The target is HisH, a subunit of imidazole glycerol phosphate synthase from Coriobacteriia, an enzyme of histidine biosynthesis. The site is built on strands carrying His160, Leu161, Leu200, His202 and Asn206, bordered by loop residues such as Thr162, Glu176 and Thr190 and by the helical His163 and Pro194. The binder is a nanobody, numbered sequentially rather than by an antibody scheme. Every structure and binding outcome here is computed, and none has been measured.

Target sequence: MANAPTIAVIDYHKGNLSSVARGLARAGAEALVTDDPAQIRTADALVLPGVGSFYDAIAFMRESGQDEAVLDAVRGGAGVPFLGICLGLQLLFERGGEGVPTDGAAVESADSYGAGLAPGTVFEAEGRRWVRGLGLLHGSCTVLPSRRLKVPHVGWDQVHLTHSGSRHPLLQGFAEGTNVYFTHSYAVETDIDPSDAVALTHYARNFASVVCRGNLYGCQFHPEKSSAHGHQILENFVALARLSKGLE

Starting nanobody: QVQLVESGGGLVQAGGSLRLSCAASGSIFSRYFMGWYRQAPGKQRELVAVIREDGITSYADSVEGRSTISSDNAKNTVYLQLSSLKPEDTAVYYCNALVTLPSNPNKLYDYWGQGTQVTVSS

This is the structural model for those sequences.
Amino acid sequence: MANAPTIAVIDYHKGNLSSVARGLARAGAEALVTDDPAQIRTADALVLPGVGSFYDAIAFMRESGQDEAVLDAVRGGAGVPFLGICLGLQLLFERGGEGVPTDGAAVESADSYGAGLAPGTVFEAEGRRWVRGLGLLHGSCTVLPSRRLKVPHVGWDQVHLTHSGSRHPLLQGFAEGTNVYFTHSYAVETDIDPSDAVALTHYARNFASVVCRGNLYGCQFHPEKSSAHGHQILENFVALARLSKGLE
Amino acid sequence: QVQLVESGGGLVQAGGSLRLSCAASGSIFSRYFMGWYRQAPGKQRELVAVIREDGITSYADSVEGRSTISSDNAKNTVYLQLSSLKPEDTAVYYCNALVTLPSNPNKLYDYWGQGTQVTVSS
Repeated sequence: MANAPTIAVIDYHKGNLSSVARGLARAGAEALVTDDPAQIRTADALVLPGVGSFYDAIAFMRESGQDEAVLDAVRGGAGVPFLGICLGLQLLFERGGEGVPTDGAAVESADSYGAGLAPGTVFEAEGRRWVRGLGLLHGSCTVLPSRRLKVPHVGWDQVHLTHSGSRHPLLQGFAEGTNVYFTHSYAVETDIDPSDAVALTHYARNFASVVCRGNLYGCQFHPEKSSAHGHQILENFVALARLSKGLE
Repeated sequence: QVQLVESGGGLVQAGGSLRLSCAASGSIFSRYFMGWYRQAPGKQRELVAVIREDGITSYADSVEGRSTISSDNAKNTVYLQLSSLKPEDTAVYYCNALVTLPSNPNKLYDYWGQGTQVTVSS
């Protein structure tokens, strides 16, 4: 019988999940790659990996019922730990601009962030089209400015810990200024709640590279591809999952 | 709101030193980071150095060992001392502040200065 936490790696049918699953297994979890909402609702913790566009990912999650399963699993006093990786960090937020259909109907929203709209809903606010994300964290995900820089941001870059980040269990053993592997064209804006930004990185603009609120975590980089320092984050997440389950 | 006032740029001989200053005016509730970035012609803007309110610093590899960032928190001012300057250090240097404001302490604000030119002649 395994004493490891079961961590659902959510499969929204975009890309290769093997590196994430292998990283979690090396960190001591039973990694379960799944698209099944029932398995998402019953897992000890969740990982939402990050490939594809914001719109394509959240639309699939809406059509499959994964969006509701995630929300059911993470909300409330018994909410399980959640880690979003790359696009998965971005999907935590209220709205994103990537891949938004430019034609068809869009809902007018009285609130700029689409409060009350279901994940995947296309809406207009502030003179542009947005897609509603999971809406678990306040903020927007927009493209990195590309005028004088290559986009996507690809390669190793430094992570700068906020005061709260330097003390957070997710980042135990992770040093200020550590280089990690990035590959992304979009990032969260500074409209994020400042207390949710536990690390920042600069490429084209400043953006939160690690976010934490309660049981919700996210990395804009790929910890599964970031050598020993990235693996440390996966180990810390598995430890948080054990603690949440009562296995430690 | 916050305004960043930069000073100390100019022309300097290779091997020389330069001290940049950046003063933040206006009311700040929390100061997350202040720092310096630079942009050479035809290149992307890159980090030079950053300092957290509690004094923790971080440096780009290209200037580590040749630069010191420091702050006067009472004046909301940061300084960048560059030494052993090379022609490759020629760039516009920008001050940046990531802060919250008393008017809205629940929003992170990203302020940039107008930049100051540093030119290192060989």

At the start, the nanobody's CDR1 lies against target residues 160–162, Pro194 and Leu200. CDR2 hydrogen-bonds to His163, Glu176 and the nearby backbone, CDR3 reaches Pro194 and Asn206, and framework Tyr37 and Trp112 rest against the target's His202. Substitutions always refer to the nanobody, and each mutant is made from, and compared with, the best design so far.

The first mutant, K107F, comes out far behind in the prediction. Lys107 in CDR3 only grazes the target's Thr190 and Pro194, yet with phenylalanine there the nanobody can no longer be placed reliably. A rigid, nonpolar ring may suit this largely polar loop less well than a flexible, charged chain.

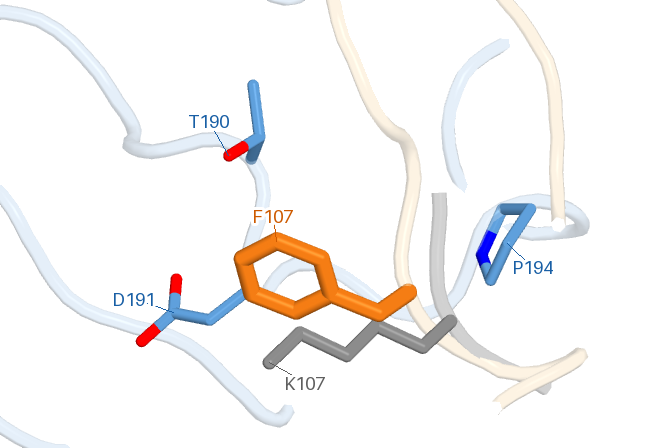
K107F near target Thr190, Asp191 and Pro194, with the old side chain gray, the new one orange and target residues blue. Dashes in these pictures mark polar contacts in a single prediction; the text follows the consensus of the predictions, so the two can differ.

Y32D + I56V is far inferior by the score. Tyr32 in CDR1 lies against the target's Thr162 and Pro194, while Ile56 in CDR2 just brushes Glu176. The mutant has no dependable binding mode to inspect. Putting a short, charged side chain beside a proline is the more drastic change, but this pair alone cannot assign blame.

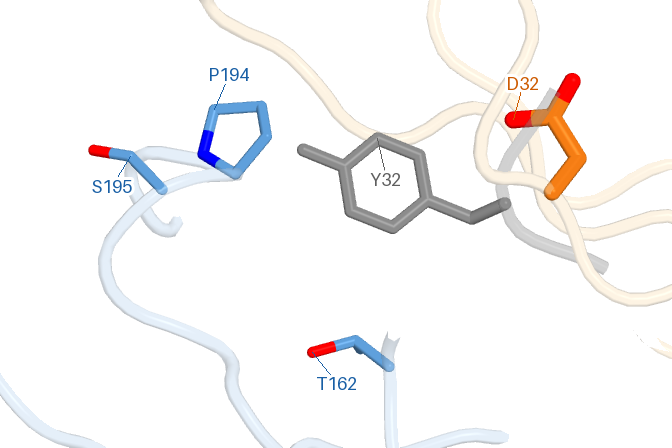
Y32D with target Thr162, Pro194 and Ser195.

With S58F, the design falls far behind in the prediction. Ser58 in CDR2 sits against the target's Glu176 and hydrogen-bonds to it. Phenylalanine has no hydroxyl to offer the carboxylate and needs much more room, and either could explain why the modelled complex becomes uncertain.

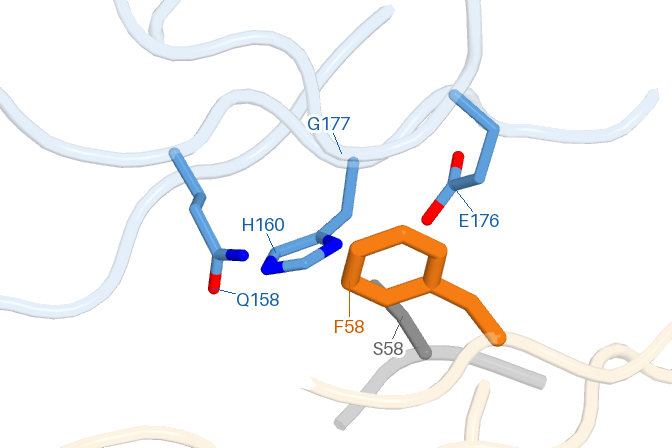
S58F among target Gln158, His160, Glu176 and Gly177.

Two CDR3 substitutions, N106E + D110Y, give a much inferior score and no trustworthy placement. Asn106 lightly touches target residues 192–194, so a glutamate there could bring negative charge near Asp193. Asp110 hydrogen-bonds to the target's Asn206, an arrangement that a bulky tyrosine is unlikely to reproduce. Either change could be responsible.

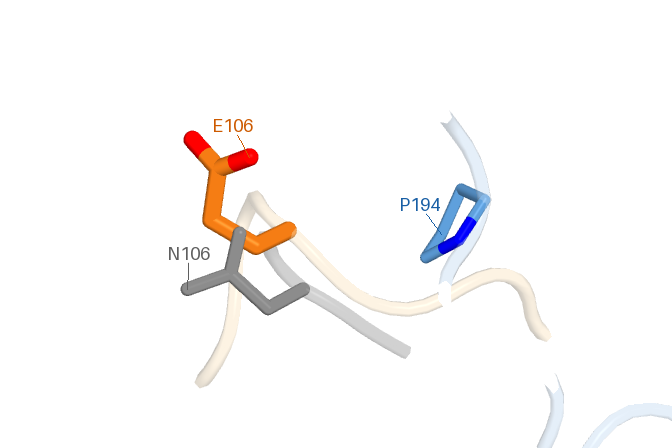
N106E beside target Pro194, with the mutant laid onto the earlier design's pose.

T57R + D110T also lands far behind in the prediction, with its position on the target unresolved. Thr57 in CDR2 is at the fringe of the target's Glu176, so arginine looks complementary on paper, but any benefit is invisible here. Threonine at 110 is small and polar, though it lacks the carboxylate that meets the target's Asn206.

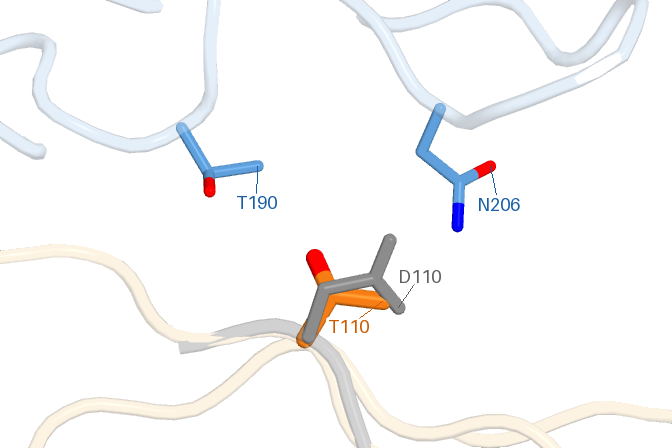
D110T near target Thr190 and Asn206, overlaid on the earlier design's pose.

For Y32R + D110R the score is far inferior, and no convincing complex emerges. One arginine replaces the ring lying against the target's Thr162 and Pro194, and the other reverses the charge facing Asn206. Three different replacements of Asp110 have now accompanied large losses. That suggests the aspartate matters, although it has never been changed alone.

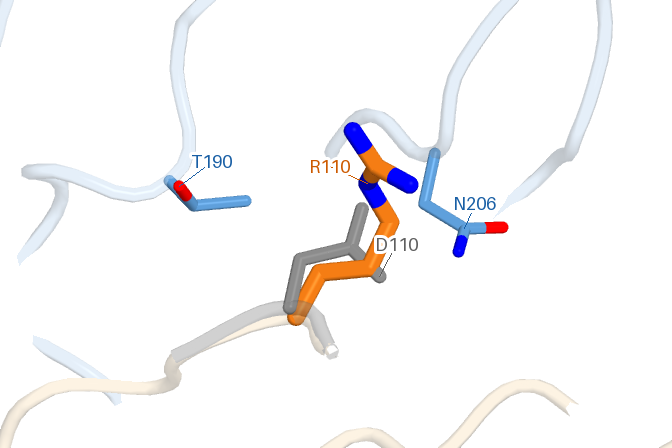
D110R with target Thr190 and Asn206, shown on the earlier design's pose.

F33Y + I56L comes out a long way behind in the prediction. Phe33 in CDR1 fits against the target's His160, Leu161, Thr162 and Leu200, and tyrosine adds a hydroxyl that may find neither space nor a partner there. Leucine also reshapes position 56 beside Glu176, and without a reliable model of the complex the two effects stay entangled.

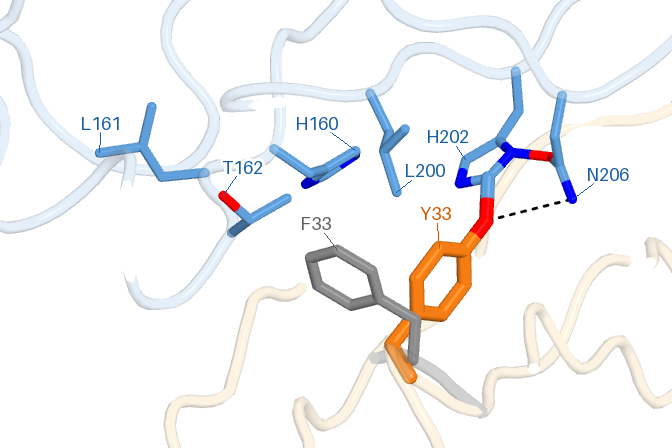
F33Y surrounded by target His160, Leu161, Thr162, Leu200, His202 and Asn206.

By the score, Y32N + R52K is far inferior, again with no settled binding mode. Arg52 in CDR2 hydrogen-bonds to the backbone of the target's Leu161 and Thr162 and leans on Thr162 and His163. Lysine keeps the charge but not the broad guanidinium group that can reach several acceptors at once. Asparagine at 32 meanwhile gives up the ring beside Pro194, so both substitutions are plausible causes.

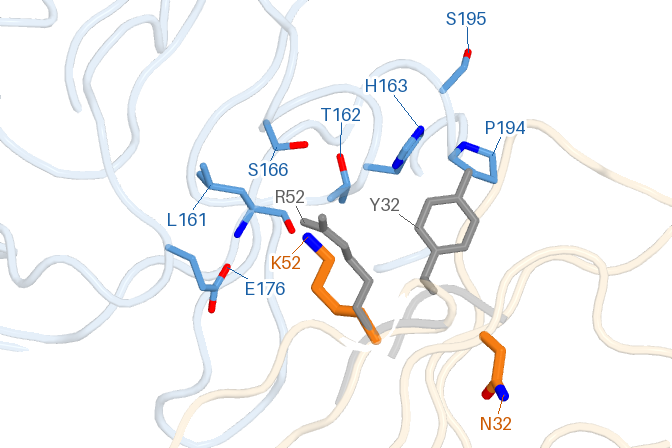
R52K and Y32N on the earlier design's pose, with target Leu161, Thr162, His163, Ser166, Glu176, Pro194 and Ser195.

I56V + L98I comes out ahead in the prediction and becomes the best design so far. Val56 settles against the target's Glu176, which isoleucine only skimmed. In CDR3, Ile98 keeps the leucine's contact with Asn206 and adds Leu200, so moving the branch point appears to improve the nonpolar fit. Neither substitution can take sole credit. Still, valine at 56 is evidently tolerated here, which makes Y32D the likelier culprit in the earlier pair.

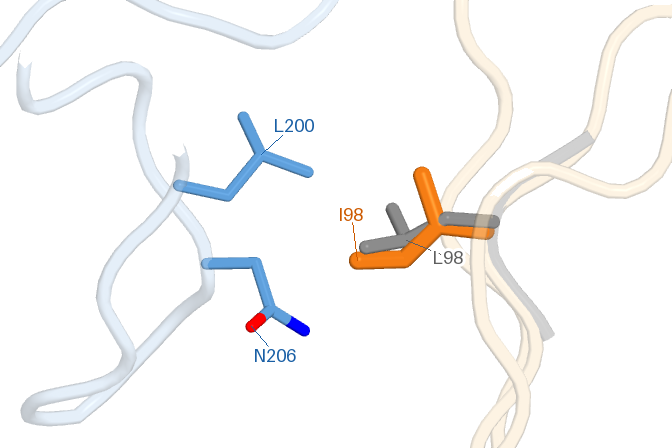
L98I against target Leu200 and Asn206.

On that background, K107R is superior by the score and is carried forward. Lysine made only glancing contact with the target's Thr190, Ile192 and Pro194, whereas arginine hydrogen-bonds to Thr190 and lies along Thr190 and Asp191. Elsewhere, the backbone of the nanobody's Tyr59 gains a hydrogen bond to the target's Gln158. Taken with K107F, this suggests that the loop favors a long, positive hydrogen-bond donor.

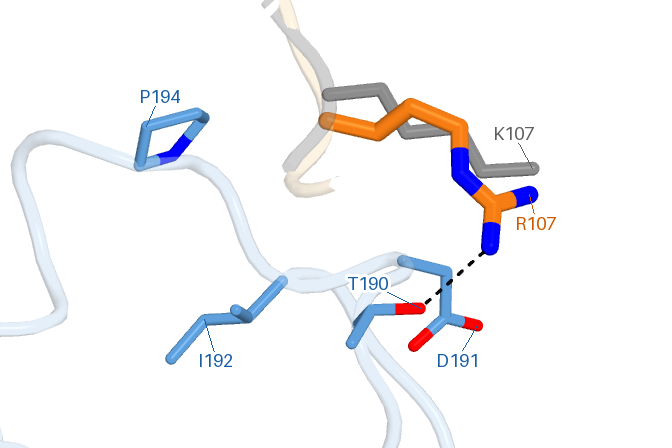
K107R alongside target Thr190, Asp191, Ile192 and Pro194.

The triple mutant F33V + R107I + D110E drops far behind in the prediction and cannot be placed with confidence. Valine offers less side chain to the target's His160, Thr162 and Leu200, and isoleucine cannot make the arginine's hydrogen bond to Thr190. Glutamate keeps the charge of Asp110 but lengthens a residue that, in the best design so far, bonds to both the backbone and side chain of the target's Asn206. Any of the three could account for the loss.

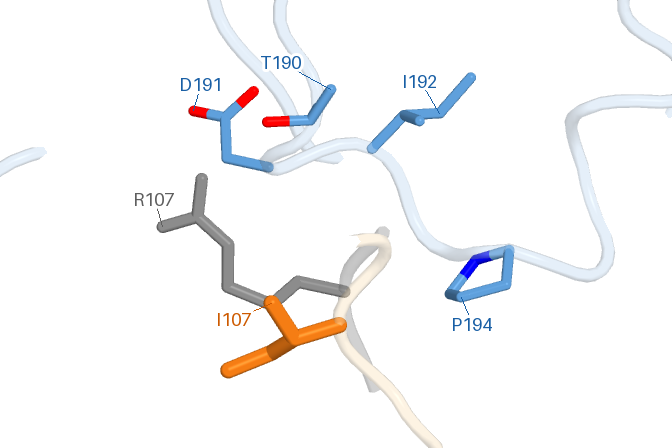
R107I near target Thr190, Asp191, Ile192 and Pro194, superimposed on the earlier design's pose.

E53D + P105Y earns a superior score, and both substitutions join the best design so far. Position 53 in CDR2 has no consistent target contact with either acid, and position 105 in CDR3 only grazes the target's Pro194 as proline or tyrosine. The contacts do not explain this gain. An effect on loop shape is possible, but that is a guess.

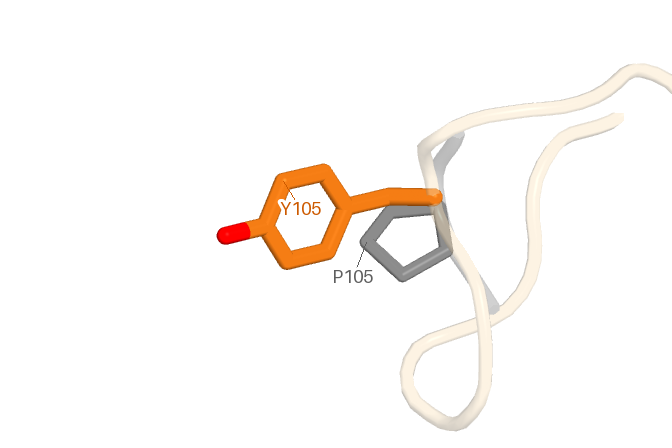
P105Y, with no target residue close enough to be drawn.

F33L comes out about level in the prediction, so the best design so far keeps Phe33. Leucine holds on to the target's His160 and Leu200 but lets go of Leu161 and Thr162, and the nanobody's Arg52 loses its bond to the Thr162 backbone. In exchange, the nanobody's Ser58 hydrogen-bonds to His160 and its Leu108 meets Ile192. These shifts seem to cancel, and an aromatic ring appears dispensable at 33.

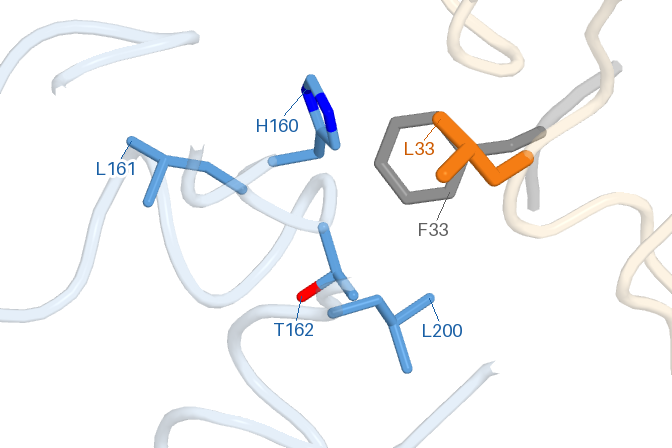
F33L with target His160, Leu161, Thr162 and Leu200.

Y32I + F33L + Y105P comes out ahead in the prediction, and all three are kept, which restores the original Pro105. Ile32 only brushes the target's Thr162 and Leu200, where tyrosine rested on Thr162. Leu33 again contacts His160 and Leu200, and position 105 remains at the edge of Pro194.

The nanobody's Arg52 trades its bond to the target's Thr162 backbone for a salt bridge with Glu176. Its Leu108 gains the target's Ile192, while its Gln44 loses Tyr203. Since F33L alone was neutral, the gain presumably needs one or both of the other substitutions, perhaps because a slimmer CDR1 lets the neighboring loops settle differently.

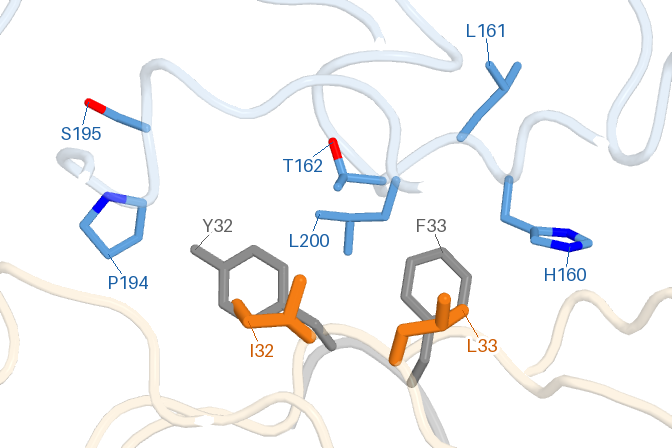
F33L and Y32I with target His160, Leu161, Thr162, Pro194, Ser195 and Leu200.

That mutant is the best overall. It differs from the start by Y32I + F33L + E53D + I56V + L98I + K107R, is far superior by the score, and has a confidently predicted interface.

Final nanobody: QVQLVESGGGLVQAGGSLRLSCAASGSIFSRILMGWYRQAPGKQRELVAVIRDDGVTSYADSVEGRSTISSDNAKNTVYLQLSSLKPEDTAVYYCNAIVTLPSNPNRLYDYWGQGTQVTVSS

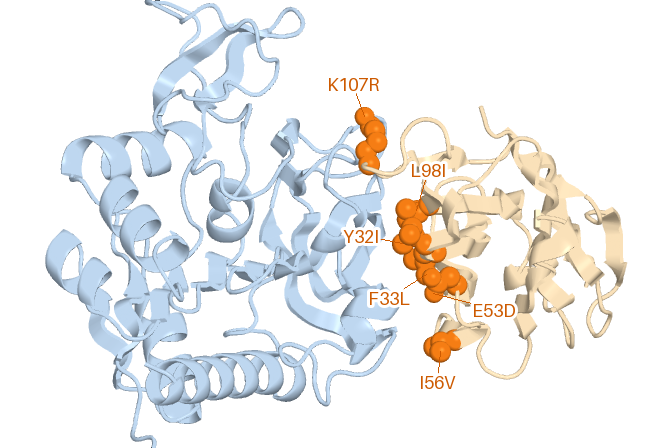
The whole final complex, with the target pale blue, the nanobody pale orange and side chains that differ from the start as orange spheres.

For this target, the predictions favor a nonpolar center ringed by well-placed polar groups. In the center, the nanobody's Leu33 (or Phe33), Val50 and Ile98 cover the target's His160 and Leu200. Its Tyr37 and Trp112 flank His202, and its Thr100 and Leu108 meet Pro194, though these four and Val50 were never varied.

Around the rim, the favored binder has arginine at 52 for the target's Leu161 backbone and Glu176, with a compact valine at 56 and a small hydroxyl at 58 against that same glutamate. It also has arginine at 107 for Thr190 and Asp191, and Asn96 and Asp110 to hydrogen-bond with Asn206. Position 32 does best with a largely hydrophobic side chain.

The clearest things to avoid are phenylalanine at 58 or 107, each of which causes a large predicted loss alone. Replacing Asp110 or Arg52, putting a charged or small polar residue at 32, and using tyrosine or valine at 33 also look unfavorable, although that evidence comes only from combined substitutions.